# Minibinder substitutions against a *Peronospora matthiolae* retrotransposon gag domain-containing protein

The binder covers a largely helical surface of the target, a retrotransposon gag domain-containing protein from *Peronospora matthiolae*. Exposed hydrophobic side chains lie there among lysine, arginine and short loops.

Target sequence: MHSRRPETLKIDISKYRGVEEDSLLRWFVELDDAMRARRIDDGNMQVAFAQSNLAGRAKTWALRLKLHDPYAFGSLEVFKSRLRQTFQPPRAEFRARTELLKLKQGKRDVHA

Starting binder, a 73-residue design with three helices: MDAEMQIFYNWVMDFEDDGELAELLKEALENYEKKKKSGSELSSYEERMYKVLKEAFAEIKKRLAENGGSENQ

This is the structural model for those sequences.
């Protein structure tokens, strides 16, 4: 039985770059699935694995934060919360959903 | 270096812009130095992190010197 824990042994996930094309919520699902498949159960190792799968703008942001505050990501939940706050502004998403609801007031279900 | 710190070091050094990384590391090291000067003691974890950052900074400075067009070699 191999006791080493290589992060790339079984399933590679897409890197999260912090660009519009990258879905943060989908990436969280991929991240959770990858950690489960690799049996990464330790909270600190989960955060380390998550950090290693950032790229581009997201990596620069995370690196700057962690270099200045080694406790910046105290749990996976804090890590995810900070990413949502920085890269998925709720006002833009809320506005789009609100516009769709206004269109449905006439009971027209065009597509979504 | 323990496994956690090795993962962190590799993550830090896997950065595309050496100049920007050097600036980020310099700022972080200055923050650690400020904490020590103000009389705050670093935890064991913070001391290990500080040591890793110093190693990373030394390495990136060496890379920048080699890429900066040194005429000596």

All structures and binding effects here are model predictions, not experimental findings. Each candidate adds substitutions to the reference, the best binder so far, and is compared with it. Substitutions carry forward only when a candidate becomes the reference.

## 1. Val12→Ile + Glu20→Lys

Carrying Val12→Ile + Glu20→Lys, the binder is predicted to be weaker than the starting reference. In helix 1, residue 12 trades the target's Leu63 for Leu67, while binder Leu53 loses Leu67. Lys20, in helix 2, brings positive charge near target Arg64, which may be repulsive.

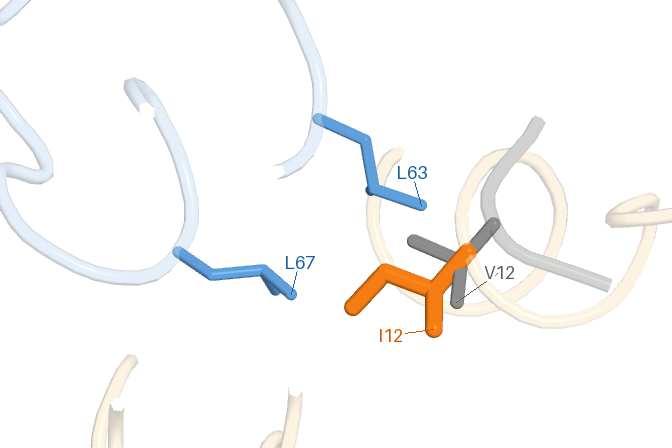
Val12→Ile beside target Leu63 and Leu67, with the old side chain gray, the new one orange and target residues blue. The close-ups each come from a single predicted structure, whose polar contacts are dashed; only those that persist from model to model count as bonds in the text.

## 2. Phe15→Ser + Met49→Phe

Relative to the reference, Phe15→Ser + Met49→Phe seems to favor complex formation in the model. Loop residue 15 gives up the target's Thr60 and Leu63. In helix 3, however, Phe49 reaches target Lys66 and Leu67 as well as Pro70, which methionine already touched. The ring's broader coverage plausibly outweighs the loss. This candidate becomes the reference.

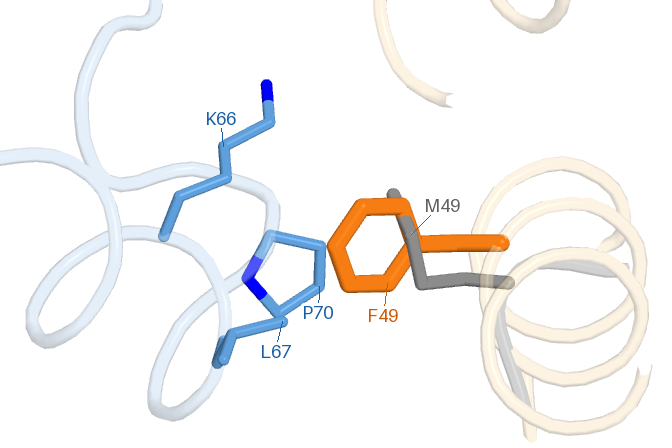
Met49→Phe with target Lys66, Leu67 and Pro70.

## 3. Ile7→Glu + Leu25→Tyr

With Ile7→Glu + Leu25→Tyr in place, the binder is predicted to underperform the reference badly. Residue 7, in helix 1, exchanges nonpolar contact with target Ala48 for a hydrogen bond to Ser52, perhaps too little to pay for desolvating a carboxylate. Tyr25, in helix 2, still meets target Leu67, but binder Phe49 no longer does.

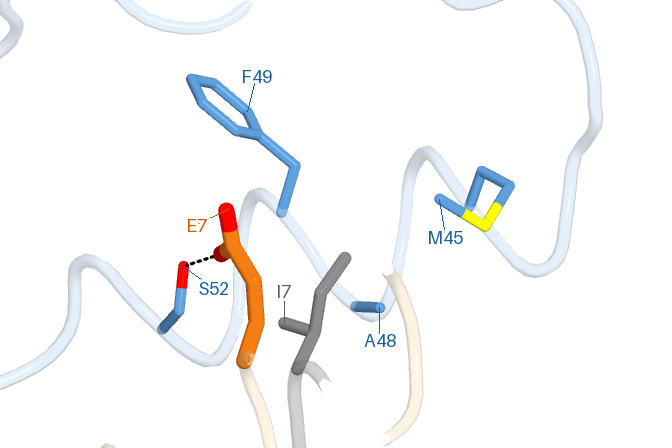
Ile7→Glu with target Met45, Ala48, Phe49 and Ser52.

## 4. Glu4→Lys + Trp11→Phe + Leu25→Glu + Tyr45→His

After Glu4→Lys + Trp11→Phe + Leu25→Glu + Tyr45→His, the binder is expected to bind far more loosely, and its placement is uncertain. Phenylalanine lacks the ring NH available to binder Trp11, which hydrogen-bonds to the target backbone at Gln51 and Leu54. Glu25 replaces a hydrophobic partner of target Leu67 with a charge. Either could contribute, as could the other changes.

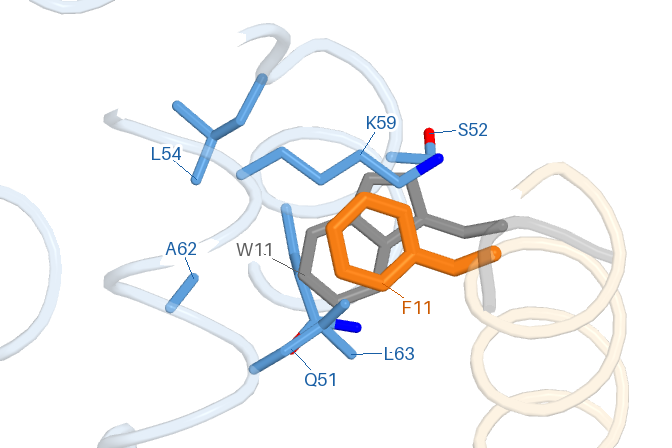
Trp11→Phe with target Gln51, Ser52, Leu54, Lys59, Ala62 and Leu63.

## 5. Tyr32→Ile + Glu46→Val

Bearing Tyr32→Ile + Glu46→Val, the binder has about the same predicted affinity. Residue 32, in helix 2, lets go of target Pro70, while Val46 in helix 3 picks it up and keeps Tyr71. The changes may offset each other, and neither is retained.

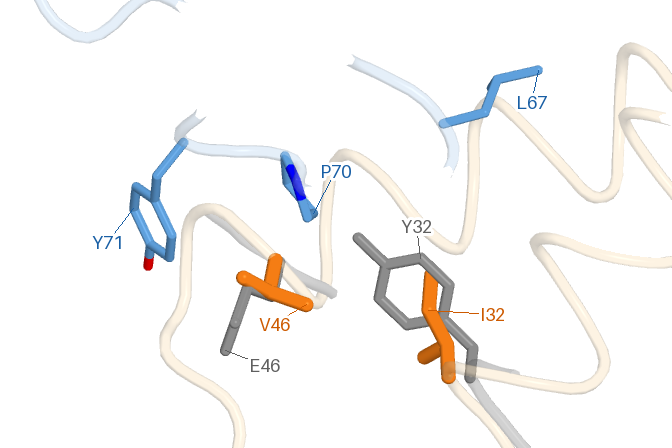
Glu46→Val and Tyr32→Ile with target Leu67, Pro70 and Tyr71.

## 6. Trp11→His + Ala56→Ile

For Trp11→His + Ala56→Ile, the predicted verdict is a gain. In helix 1, His11 hydrogen-bonds to the target backbone at Gln51 and Ser52 and keeps its main-chain bond to Lys59, though it leaves Leu54, Ala62 and Leu63. A compact polar ring may suit this site. Binder Glu20 also gains a salt bridge to target Arg64. Residue 56 has no lasting target contact either way, but could matter through helix 3 packing. This becomes the reference.

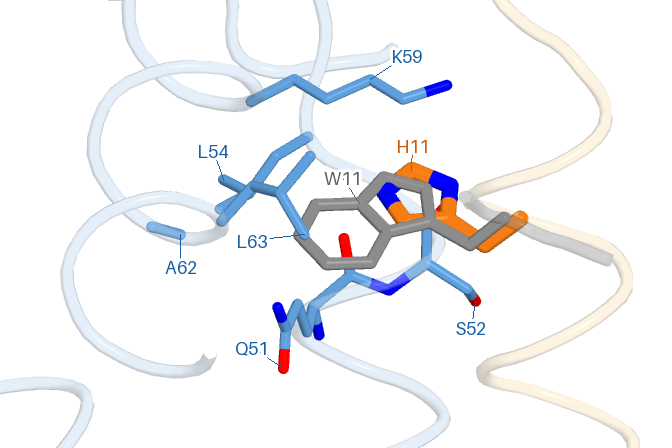
Trp11→His with target Gln51, Ser52, Leu54, Lys59, Ala62 and Leu63.

## 7. Asp14→Pro + Leu25→Ala

Carrying Asp14→Pro + Leu25→Ala, the binder is predicted to be much weaker than the reference. Loop residue 14 keeps its backbone bond to target Lys59, but Ala25 only grazes Leu67. Lost hydrophobic packing is a likely cause, although proline may also strain the loop.

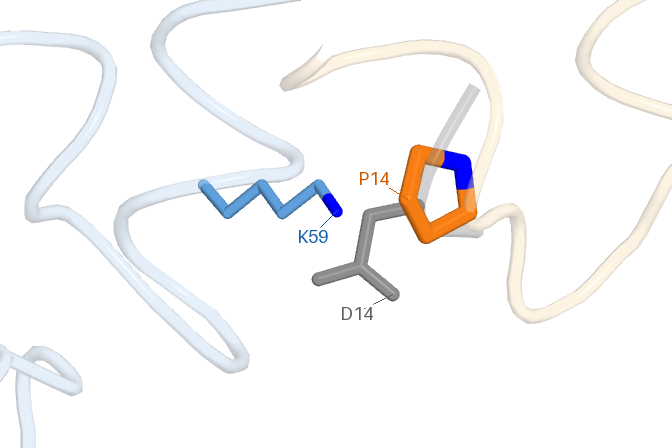
Asp14→Pro with target Lys59.

## 8. Glu20→Leu + Phe49→Arg

Relative to the reference, Glu20→Leu + Phe49→Arg is computed to disfavor complex formation strongly. Leu20 forfeits the salt bridge to target Arg64. Arg49 bonds to the backbone of target Lys66 but sits near its positive charge, and binder Phe8 shifts from Leu63 and Lys66 to Leu67. Both substitutions plausibly worsen the match to this basic surface.

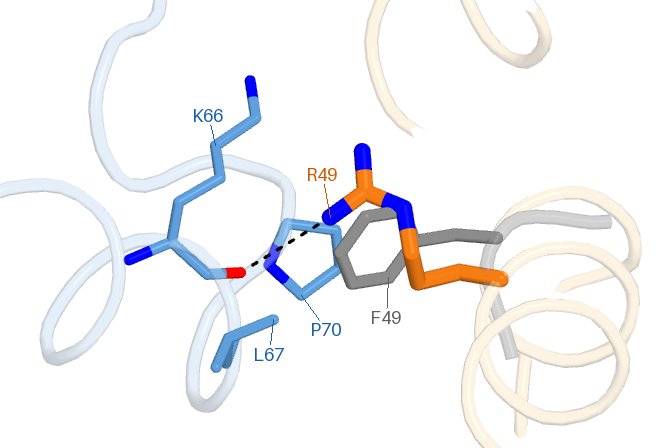
Phe49→Arg with target Lys66, Leu67 and Pro70.

## 9. Ile7→Lys + His11→Leu

With Ile7→Lys + His11→Leu in place, the modelled binder appears to fall far short of the reference. Lys7 still lies against target Met45 and Ala48, bringing charge to a nonpolar spot. Leu11 touches target Gln51 and Ser52 but loses the hydrogen bonds to them and to Lys59, suggesting that contact alone is insufficient here.

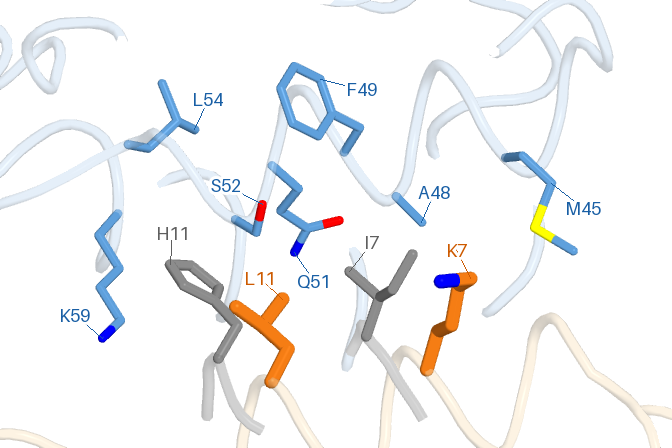
His11→Leu and Ile7→Lys with target Met45, Ala48, Phe49, Gln51, Ser52, Leu54 and Lys59.

## 10. Asp14→Glu + Leu24→Met + Ser40→Glu + Leu53→Val

After Asp14→Glu + Leu24→Met + Ser40→Glu + Leu53→Val, the binder is predicted to bind more tightly. In helix 2, Leu24 meets only target Arg64, whereas the longer, flexible Met24 also reaches Thr60, Leu63 and Leu67. Glu14 and Val53 preserve the earlier contacts, and Glu40 has no stable target partner. Binder Tyr50 gains contact with target Pro70 and a bond to the Leu67 backbone. The added packing may explain the gain, though no substitution is isolated. All four enter the reference.

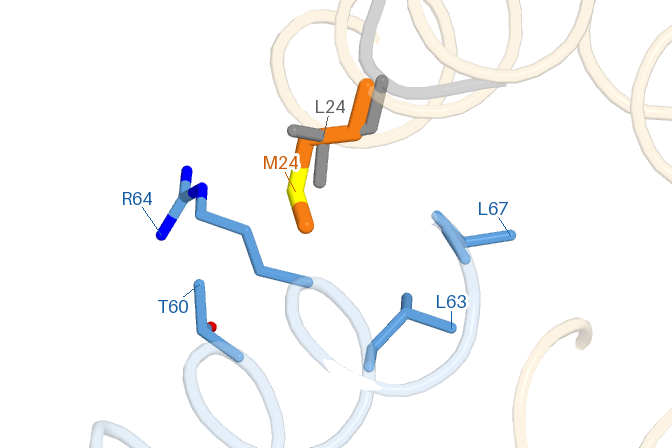
Leu24→Met with target Thr60, Leu63, Arg64 and Leu67.

## 11. Glu4→Leu + Ile7→Leu

Bearing Glu4→Leu + Ile7→Leu, the binder is expected to bind less strongly. Leu4, in helix 1, rests against target Asn44 and Met45, which glutamate only brushed, and Leu7 keeps Met45 and Ala48. These contacts do not explain the decline.

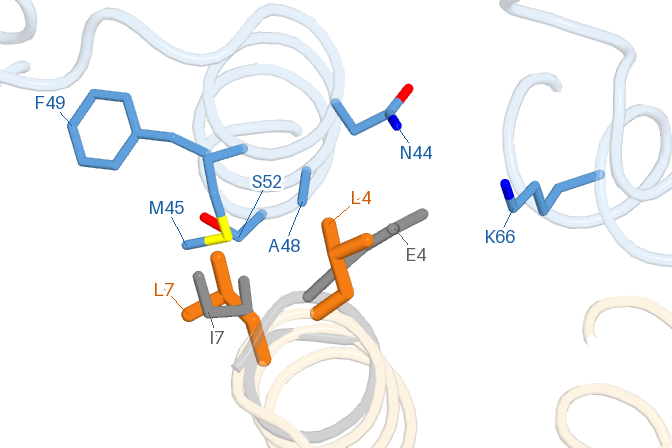
Ile7→Leu and Glu4→Leu with target Asn44, Met45, Ala48, Phe49, Ser52 and Lys66.

## 12. Leu25→Asp + Ala28→Thr

For Leu25→Asp + Ala28→Thr, the predicted verdict is a large loss, with no reliable binding arrangement. Both original helix 2 residues contact target Leu67. A charge and a larger polar group probably suit that leucine poorly.

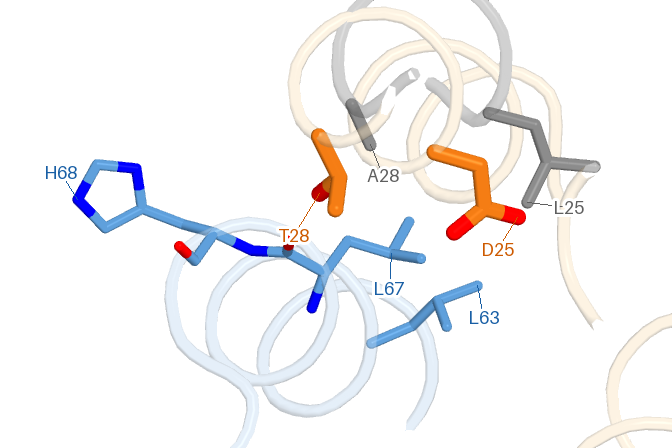
Ala28→Thr and Leu25→Asp, laid onto the reference pose, with target Leu63, Leu67 and His68.

## 13. Val12→Ile + Phe49→Tyr

Carrying Val12→Ile + Phe49→Tyr, the binder is expected to be weaker than the reference. Ile12 stays against target Leu63. Tyr49 keeps the ring's contacts and adds bonds to the target backbone at Lys66 and Leu67, but binder Tyr50 loses its Leu67 bond and Glu16 its bond to target Gly56. The new bonds may merely displace existing ones.

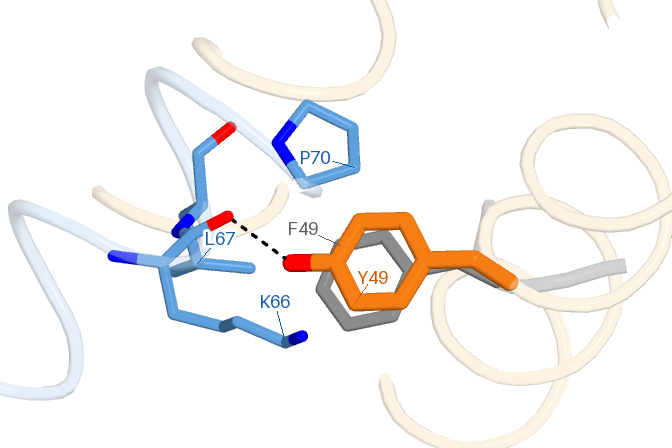
Phe49→Tyr with target Lys66, Leu67 and Pro70.

## 14. Ile7→Met + Ala28→Asn + Glu46→Lys + Phe49→Tyr

Relative to the reference, Ile7→Met + Ala28→Asn + Glu46→Lys + Phe49→Tyr is predicted to disfavor complex formation sharply. Met7 leaves target Met45 and reaches toward the target's Phe49 and Ser52, while Lys46 keeps Pro70 and Tyr71. Asn28 and Tyr49 both bond to the target's Leu67 backbone, and binder Tyr50 again loses that bond. The contacts do not single out a cause.

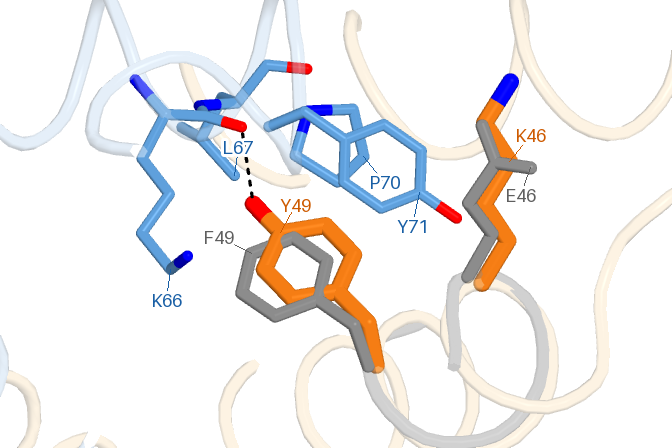
Phe49→Tyr and Glu46→Lys with target Lys66, Leu67, Pro70 and Tyr71.

## 15. Ala3→Met + Glu4→His

With Ala3→Met + Glu4→His in place, the modelled binder appears to roughly match the reference. Residue 3 still touches target Met45, and His4 settles against Asn44 and Met45. Extra contact at this end of helix 1 seems to add little, and neither change is retained.

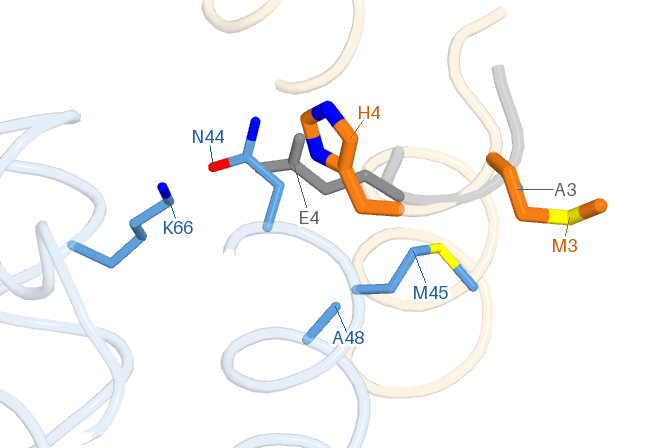
Glu4→His and Ala3→Met with target Asn44, Met45, Ala48 and Lys66.

## 16. His11→Asn + Val12→Ala + Tyr32→Leu + Phe49→Met

After His11→Asn + Val12→Ala + Tyr32→Leu + Phe49→Met, the binder is expected to bind far more loosely. Its pose shifts. Asn11 bonds to target Lys59 but abandons Gln51 and Ser52, and Met49 keeps Leu67 without Lys66 or Pro70. Ala12 still touches target Leu63, and residue 32 has no steady partner. Losing the rings at binder positions 11 and 49 plausibly outweighs new salt bridges to the target's lysines.

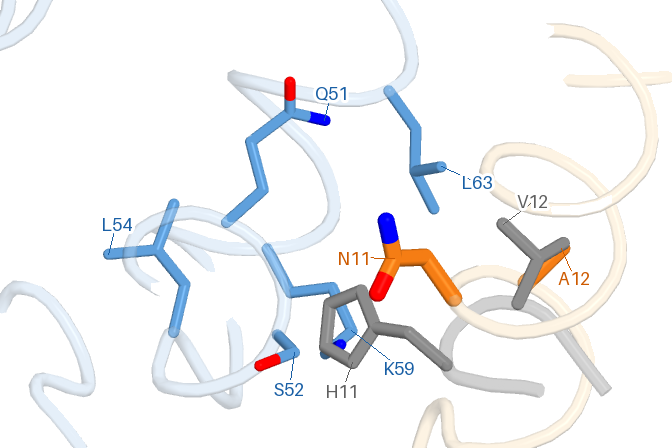
His11→Asn and Val12→Ala with target Gln51, Ser52, Leu54, Lys59 and Leu63.

## 17. His11→Leu + Glu20→Ile + Tyr45→Asn + Phe49→Trp

Bearing His11→Leu + Glu20→Ile + Tyr45→Asn + Phe49→Trp, the binder has much lower predicted affinity. Leu11 again loses histidine's hydrogen bonds, and Ile20 remains peripheral. In helix 3, Asn45 bonds to target Tyr71 but gives up Lys66 and Pro70, while the bulkier Trp49 misses Leu67. The losses probably accumulate.

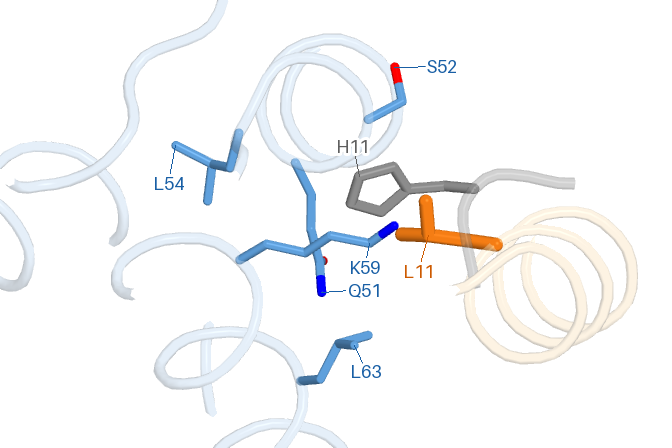
His11→Leu with target Gln51, Ser52, Leu54, Lys59 and Leu63.

## The final binder and what the target wants

Candidate 10 is the best overall, with a confidently modelled interface and far better predicted binding than the start. It carries Trp11→His + Asp14→Glu + Phe15→Ser + Leu24→Met + Ser40→Glu + Met49→Phe + Leu53→Val + Ala56→Ile.

Final sequence: MDAEMQIFYNHVMESEDDGELAEMLKEALENYEKKKKSGEELSSYEERFYKVVKEIFAEIKKRLAENGGSENQ

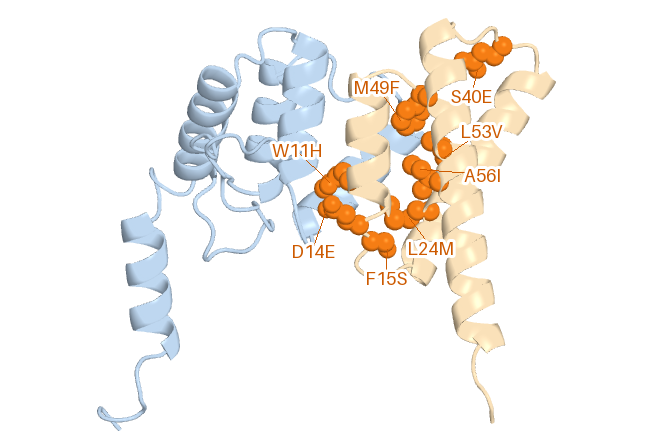
The whole final complex, target pale blue and binder pale orange, with side chains that differ from the start as orange spheres.

Every candidate combines substitutions, so individual preferences are inferred. The predictions favor hydrophobic coverage of target Leu63 and Leu67 by binder Phe8, Val12, Met24, Leu25, Ala28 and Val53. Phe49 spans target Lys66, Leu67 and Pro70, with Tyr45 and Tyr50 adding packing and hydrogen bonds nearby. At binder position 11, they favor a ring that hydrogen-bonds to the target backbone around Gln51, preferably histidine. Ile7 suits target Met45 and Ala48.

They disfavor charge at binder positions 7 and 25, positive charge near target Arg64 or Lys66, and replacing His11 with leucine or asparagine. Every candidate that replaces the binder's Ile7, Leu25 or Phe49 is predicted to bind worse, even where it adds hydrogen bonds.